# Designing a minibinder for HisH

The target is imidazole glycerol phosphate synthase subunit HisH, from Pseudomonadota.

Target sequence: MNIAIIDYGSGNIRSAFKALERARNDLNIIGSVQVVDKPKDVDQATHIILPGVGAFGDCIRALNNLEGMRDALDKAVIREGKPFLGICVGMQLLSKLGIEFGEHSGLGWLNSKVIPIEPTHPDMKIPHMGWNDITISKTHPIFEGISNGDHVYFVHSYHMSCKNKQDIIATVNYGFPVIAAVGKENIVGVQFHPEKSQAKGLKCLQNFIKWRP

Starting binder: DPFADMSEPLRANFERLKERFPGQGDEIDRMAQLFNRFFFGDDDETDEEKDEAEEEFLDNPLTRHLAF

The predicted pose of the binder on its target:
């Protein structure tokens, strides 16, 4: 097993690496976790993780600046069906479009867009930040051993809006149902940070690396 | 470097905030330092110290203008 964490200059790479090494060791899986920034390393991977924190436009530009990486990801994920996990902005980048002072094209793997969280109450803080409980609306391997009401860590000011409701796996209540997880075939994304969500986040990562879509 | 763990996309977010709110540079640098502490903080910081940084960050009225 060769787990590749894409380093395009975004995300908590250190925490993601430590969490995935812990998940691999807890499962007694032989292999490696590697932080990578080149297409050939994606070609050699069995599992792909795209982390991210920051603005959609900045993150997609940073990803596009890795020469050949978009093509390697399309090949590995869309053509070859390798399991892919997007974390926070990495989930958002699955969308066709991010709306942030204009429009930014994403990976376009999901029929979705990323838009600002609009406060529904005057006391509601933006960003949505801290521990909050999730509601799992669709059975998915990533949530095996995780129940409705389990808490995970969020930090975001934008959210995904899916045209295809079948892609929605979980939501979090923050004034309205905010998408917490999405999935389609070999692709899964989470809005929360499993690398910062302690035992339940570690369980999600274990479920991902066991996943053979 | 107080921004050693902060990615370029996140750093750009704070720099744009400084452009939108000239004269608030020191406040925005404090916001970035707090974010780094609670989100990227190392093992030397306690959970309580990270929680305090998180609360101060959220209490800043400029925080709602960050995009992420």

All structures here are predicted, and every effect on binding is computed from them rather than measured.

## The binder's loops and helices

What does p.Asp43Glu/p.Leu66Gln do to the starting binder, our baseline? Both are loop positions: Asp43 grazes target Lys18, and Leu66's backbone hydrogen-bonds to target Ser157.

Result: Predicted binding is greatly reduced. The mutant has no reliable pose, so contacts cannot explain why.

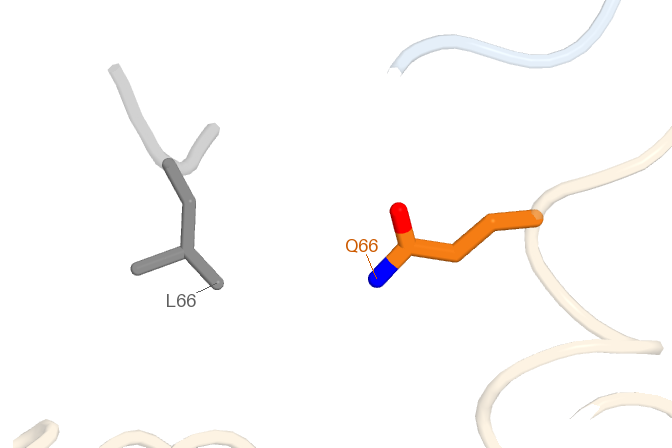
p.Leu66Gln overlaid on the baseline pose, with old side chains gray, new ones orange and target residues blue, though none is near enough to draw here. Throughout, dashed lines are the polar contacts of just the one model drawn; the discussion ignores those that don't recur across predictions.

What about p.Pro9Thr/p.Phe68Leu? Pro9, in helix 1, rests against target Gly9, Ser10, Asp58 and Cys59. Phe68, the tail's tip, contacts target Gly54, Pro127 and Val155 through Tyr158.

Result: Predicted binding improves, making this the baseline. Thr9 hydrogen-bonds to target Ser10 and the Gly9 and Val53 backbones, while Leu68 retains Pro127, His156 and Ser157. Threonine's hydroxyl and backbone NH, both absent in proline, may help, though neither mutation is isolated.

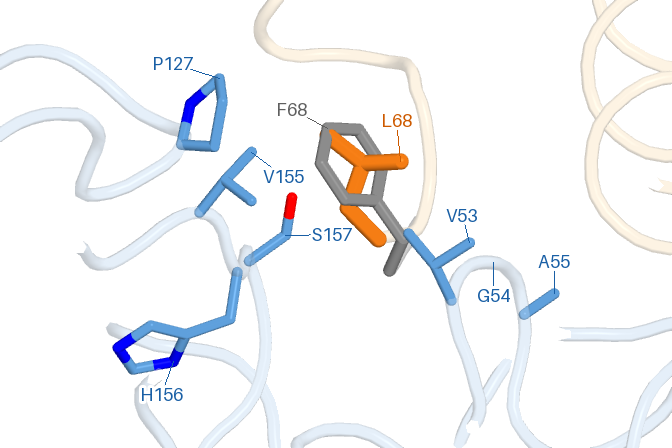
p.Phe68Leu with target Pro127, Val155, His156 and Ser157.

How does p.Glu54Asp/p.Ala67Ser fare? Glu54, in helix 3, touches target Met129 and hydrogen-bonds to Tyr153; Ala67 pairs backbones with target Ala55.

Result: Predicted binding is reduced. Ser67 adds target Glu100. Asp54 keeps its hydrogen bond but stops packing against Tyr153, perhaps because it is shorter.

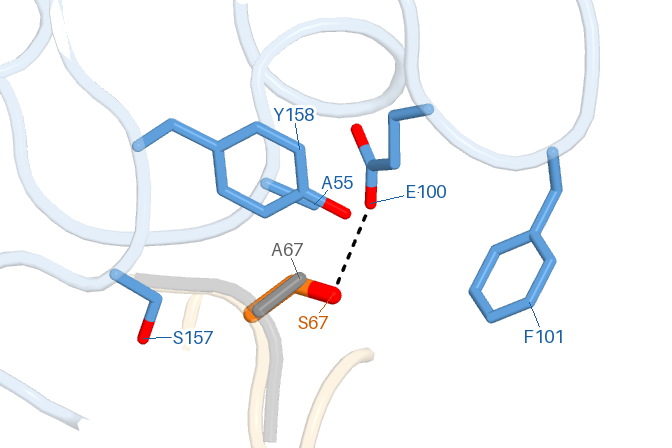
p.Ala67Ser with target Ala55, Glu100 and Tyr158.

What follows from p.Arg16Gln/p.Phe35Trp? Arg16, in helix 1, forms a salt bridge with target Asp58, near the like-charged Arg61. Phe35, in helix 2, meets target Val155.

Result: The mutant has reduced predicted binding. Trp35 also reaches target Val53, but binder Phe39 loses a hydrogen bond to Asn12. Neutral Gln16 gives up the salt bridge, a plausible cost.

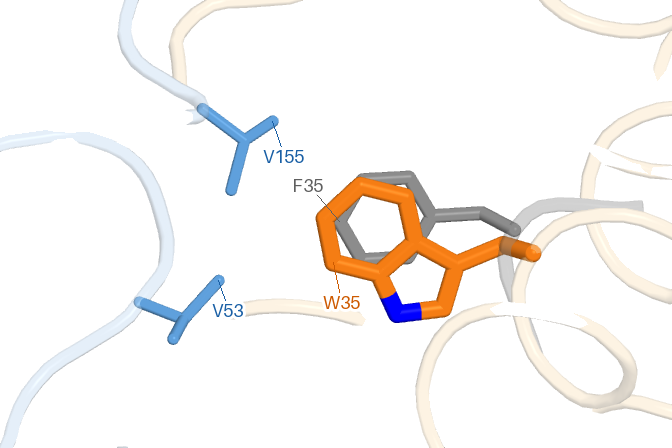
p.Phe35Trp with target Val53 and Val155.

Where does p.Thr9Pro/p.Asn13Gln/p.Thr63Ala/p.Ala67Ser lead? Thr9 makes its three hydrogen bonds, and Asn13 skims target Gly54, Ala55 and Asp58. In the tail, Thr63 touches target Pro127 and Ala67 holds Ala55.

Result: Predicted binding is reduced. Gln13 meets target Ala55, Ser67 adds Glu100 and Tyr158, and Ala63 hardly reaches Pro127. Pro9 forfeits all three bonds, which probably contributes.

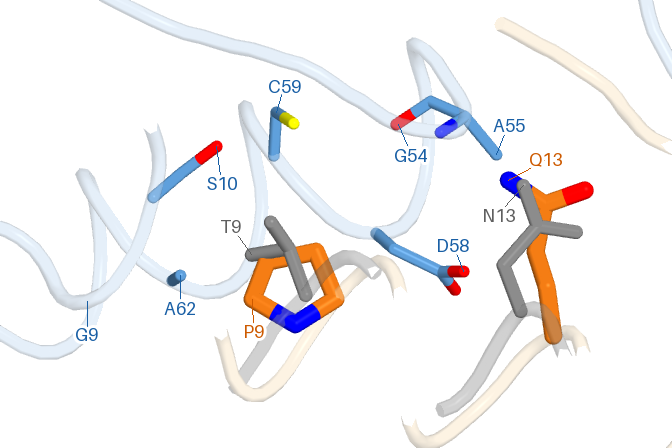
p.Thr9Pro/p.Asn13Gln with target Gly9, Ser10, Ala55 and Asp58.

What happens with p.Arg37Ile/p.Thr63Ala? Arg37, in helix 2, has no lasting target contact; Thr63 lies against target Pro127.

Result: Improved predicted binding makes this the baseline. Ile37 also stays clear, and Ala63 only brushes target Ile126 and Pro127. Binder Phe57 now reaches Pro127, suggesting that helix 3 settles differently, but either mutation could be responsible.

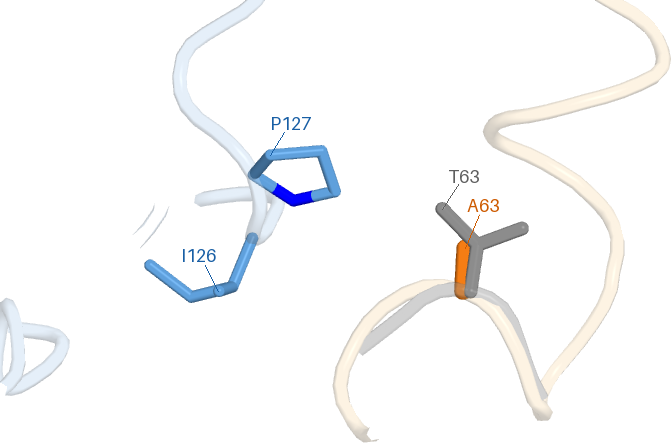
p.Thr63Ala with target Ile126 and Pro127.

## The tail and helix 2

How does the interface respond to p.Phe40His/p.Ala67Phe? Phe40, ending helix 2, leans on target Asn12 and makes a backbone hydrogen bond to Arg14. Ala67 sits against target Ala55.

Result: Predicted binding is reduced. Phe67 gains target Phe101 and Tyr158, but its neighbour Leu68 loses one bond to Ser157, and binder Phe57 leaves Pro127. The more polar His40 scarcely touches Asn12. These losses may outweigh the added packing.

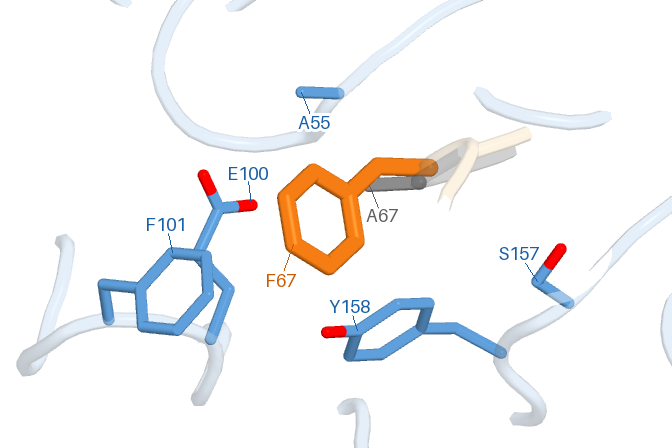
p.Ala67Phe with target Ala55, Phe101 and Tyr158.

What comes of p.Asp42Tyr/p.Leu68Arg? Loop residue Asp42 forms a salt bridge with target Arg14. Leu68 nestles against target Pro127 and His156, pairing backbones with Ser157 and Tyr158.

Result: Predicted binding is sharply reduced. Tyr42 loses the bridge. Arg68 still contacts target His156 through Tyr158, but loses Pro127 and the backbone pairing, and binder Ala67 unpairs from Ala55. A long, charged side chain may dislodge the tail.

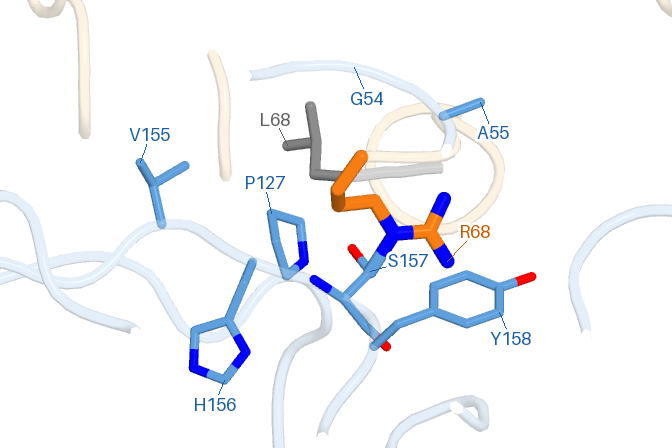
p.Leu68Arg with target Pro127, His156, Ser157 and Tyr158.

And p.Phe35Met/p.Leu68Met? Phe35 touches target Val155, while Leu68 contacts Pro127 and His156.

Result: Predicted binding is essentially unchanged, and the baseline stays. Met35 has no steady contact, but Met68 picks up target Val155 and preserves the backbone pairing. Flexible, nonpolar methionine seems an acceptable substitute at the tip.

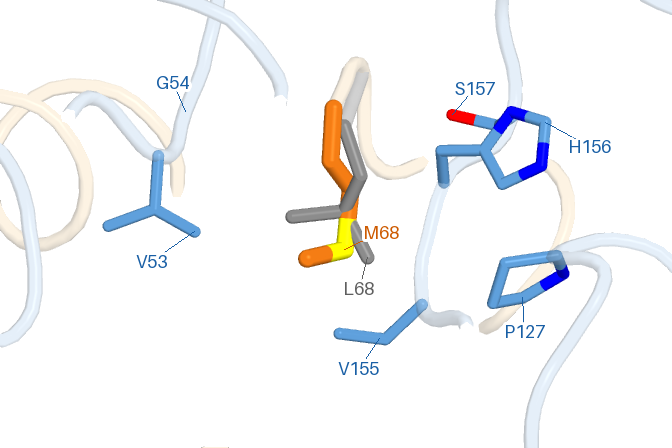
p.Leu68Met with target Val155, His156 and Ser157.

What is the effect of p.Phe39Gln/p.Ala67Leu? Phe39, in helix 2, fits among target Asn12, Val53, Val155, His193 and Lys196. Ala67 adjoins target Ala55.

Result: Predicted binding is reduced. Leu67 adds target Glu100, Phe101 and Tyr158. Gln39 hydrogen-bonds to target His193 but abandons both valines, probably a poor exchange for nonpolar packing.

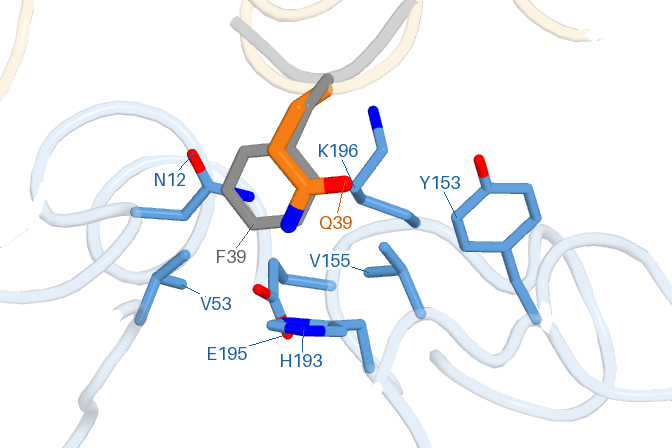
p.Phe39Gln with target Val53, Val155, His193 and Lys196.

## Around the target's Val53 and Pro127

What does p.Glu8Gln/p.Leu10Met/p.Phe35Lys/p.Ala63Leu bring? In helix 1, Glu8 pairs backbones with target Gly9, and Leu10 grazes Val53 and Gly54. Phe35 meets target Val155; Ala63 brushes Pro127.

Result: The mutant shows greatly reduced predicted binding. Gln8 keeps its bond, Met10 packs more closely, and Lys35 loses contact. Leu63 presses on target Pro127 while binder Phe57 and Leu58 leave it, and Asp59's salt bridge to target Lys125 breaks. Bulk at 63 may displace helix 3.

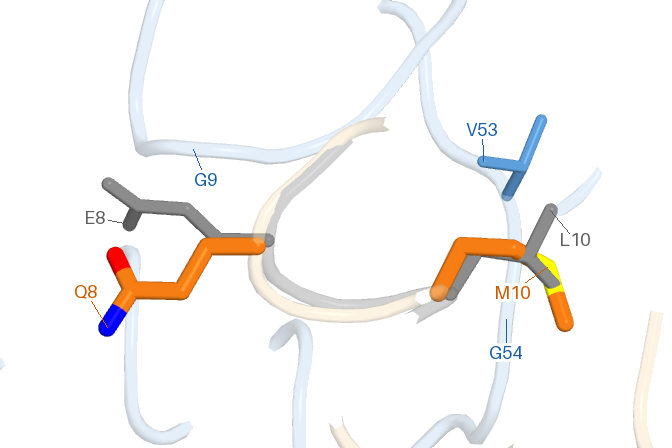
p.Glu8Gln/p.Leu10Met with target Gly9, Val53 and Gly54.

How about p.Glu54Asp/p.Phe57Tyr/p.Leu66Ala/p.Leu68Ile? Glu54 and Phe57 share target Met129, Phe57 and Leu68 share Pro127, and Leu66's backbone binds Ser157.

Result: Predicted binding is greatly reduced. With no trustworthy pose, the effect cannot be traced to particular contacts.

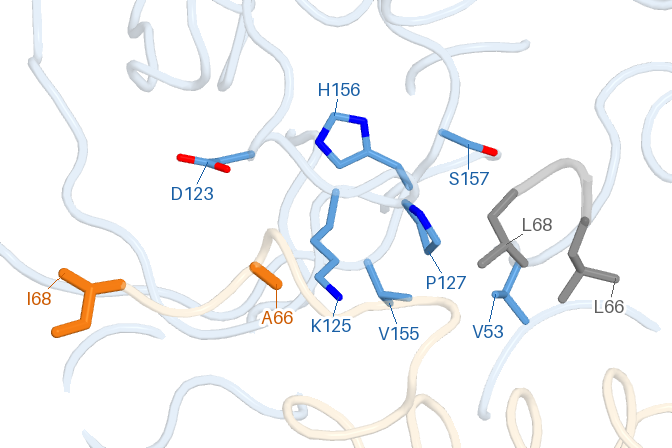
p.Leu68Ile/p.Leu66Ala overlaid on the baseline pose, with target Pro127, His156 and Ser157.

What happens under p.Phe38Trp/p.Glu54Trp? Phe38, in helix 2, and Glu54 both touch target Met129, and Glu54 hydrogen-bonds to Tyr153.

Result: Predicted binding is strongly reduced. Trp38 trades target Met129 for Tyr153, Val155 and Lys196, and Trp54 meets Met129 and Val155. Binder Phe57 and Leu58 lose target Pro127, suggesting that two large rings crowd helix 3 aside.

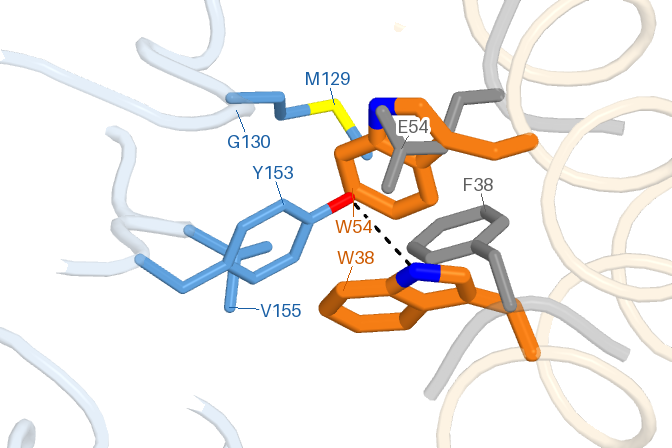
p.Phe38Trp/p.Glu54Trp with target Met129, Tyr153 and Val155.

## Helix 1 and its neighbours

How does p.Leu10Ile/p.Ala12Arg/p.Phe40Leu/p.Leu66Gln compare? Leu10 and Ala12 lightly touch target Val53 and Asp58, respectively. Phe40 engages target Asn12 and Arg14, and Leu66 binds Ser157.

Result: There is a large reduction in predicted binding. Ile10 and Arg12 pack against their partners, and Gln66 keeps its backbone bond. Leu40 loses target Arg14, while binder Phe35 and Phe57 lose Val155 and Pro127. These scattered losses single out no mutation.

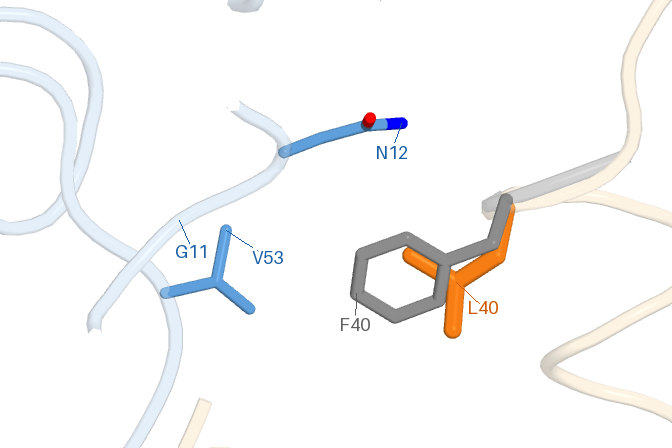
p.Phe40Leu with target Gly11, Asn12 and Val53.

What about p.Ala12Leu/p.Asn13Val/p.Leu58Ile/p.Asp59Asn? Ala12 and Asn13 skim target Asp58, and Asn13 also Gly54 and Ala55. In helix 3, Leu58 covers target Lys125, Pro127 and Met129, and Asp59 forms a salt bridge with Lys125.

Result: Predicted binding is improved, and all four mutations enter the baseline. Leu12, Val13 and Leu10 now pack against target Asp58, Gly54 and Val53, respectively. Ile58 keeps its partners, while Asn59 loses the bridge. Snugger nonpolar packing along helix 1 may more than compensate.

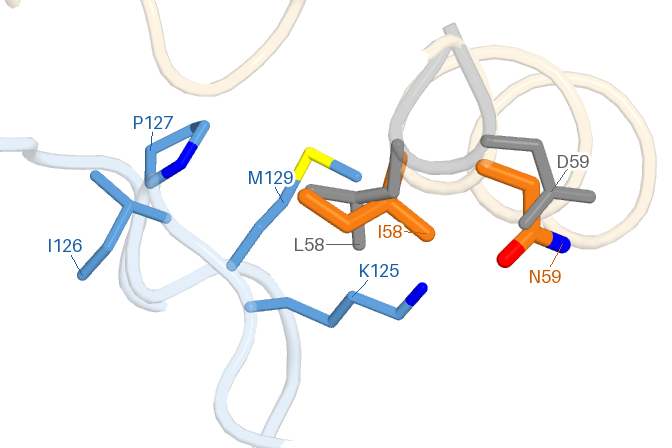
p.Leu58Ile/p.Asp59Asn with target Lys125, Pro127 and Met129.

Where does p.Leu12Gly/p.Phe39Tyr/p.Glu54Asp/p.Ala63Val take us? Leu12 meets target Asp58, Phe39 fills the pocket by Val53 and Val155, Glu54 touches Met129 and Tyr153, and Ala63 brushes Pro127.

Result: Predicted binding is greatly reduced. Gly12 hardly touches its partner, Tyr39 bonds to target Asn12's backbone but loses Val155, and Asp54 again stops packing against Tyr153. Val63 meets target Pro127 as binder Phe57 leaves it. Several packing losses probably add up.

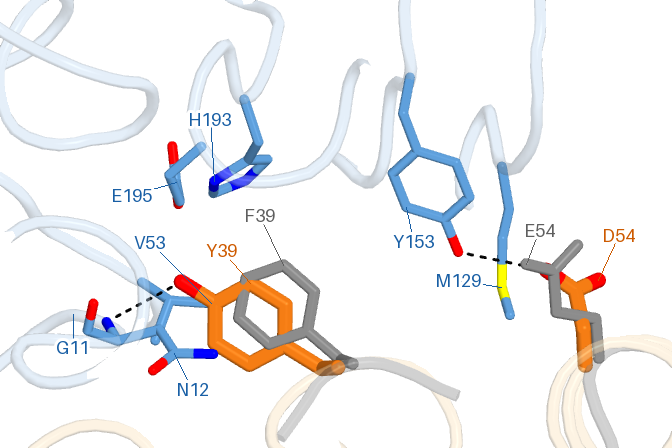
p.Phe39Tyr/p.Glu54Asp with target Asn12, Val53, Met129 and Tyr153.

What does p.Thr9Asn/p.Arg20Gln/p.Gly41Pro/p.Asp43Pro do? Thr9 hydrogen-bonds to target Gly9, Ser10 and Val53. Arg20 grazes target Phe101; in the loop, Gly41 grazes Lys196 and Asp43 has no steady partner.

Result: Predicted binding is reduced. Asn9 loses the Val53 bond, while the other three positions show little change in contacts. Binder Phe35 leaves target Val155 and Phe39 loses an Asn12 bond, possibly because the prolines reshape the adjoining loop.

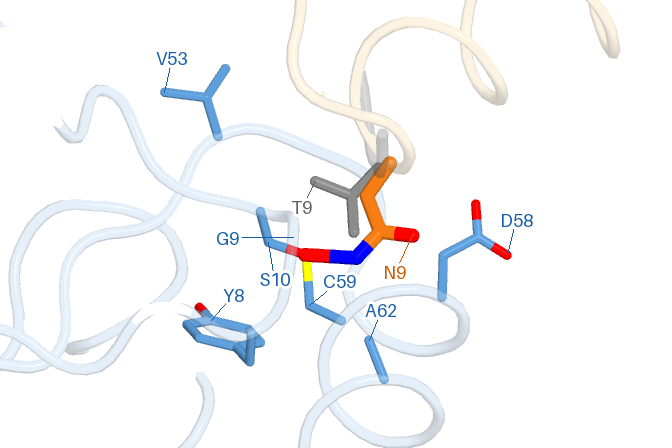
p.Thr9Asn with target Gly9, Ser10, Val53 and Asp58.

## What the target wants

The best design carries p.Pro9Thr/p.Ala12Leu/p.Asn13Val/p.Arg37Ile/p.Leu58Ile/p.Asp59Asn/p.Thr63Ala/p.Phe68Leu. Its modelled interface is confident, and its predicted binding is greatly improved over the start.

Best binder: DPFADMSETLRLVFERLKERFPGQGDEIDRMAQLFNIFFFGDDDETDEEKDEAEEEFINNPLARHLAL

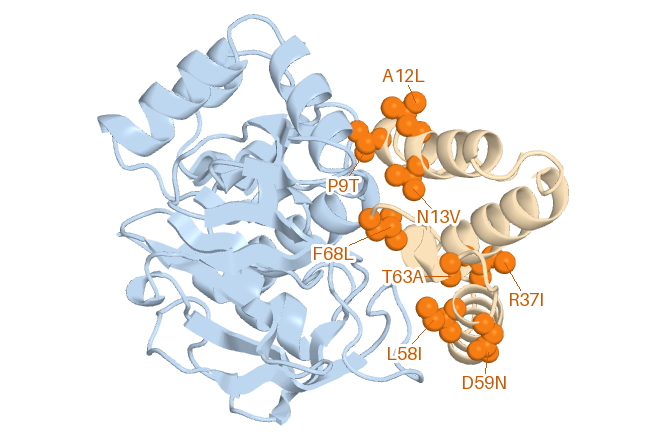
The final complex, with the target pale blue, the binder pale orange and side chains that differ from the start as orange spheres.

Because mutations always came in groups, preferences at single positions remain inferences. In helix 1, the predictions favor Thr9 bonding to target Gly9, Ser10 and Val53, nonpolar side chains at 12 and 13, and Arg16 opposite target Asp58. In helix 2, they favor phenylalanine at 38, 39 and 40, facing target Met129, the Val53 and Val155 pocket, and Asn12, respectively.

In helix 3, they favor Glu54 reaching target Tyr153, with Phe57 and Ile58 covering Pro127 and Met129. The tail appears to need its backbone bonds to target Ala55, Ser157 and Tyr158, with alanine at 63 and 67 and leucine or methionine at 68.

The predictions argue against polar replacements at binder positions 39 and 40, aspartate at 54, paired tryptophans at 38 and 54, bulk at 63 or 67, replacing Leu66, and arginine at 68.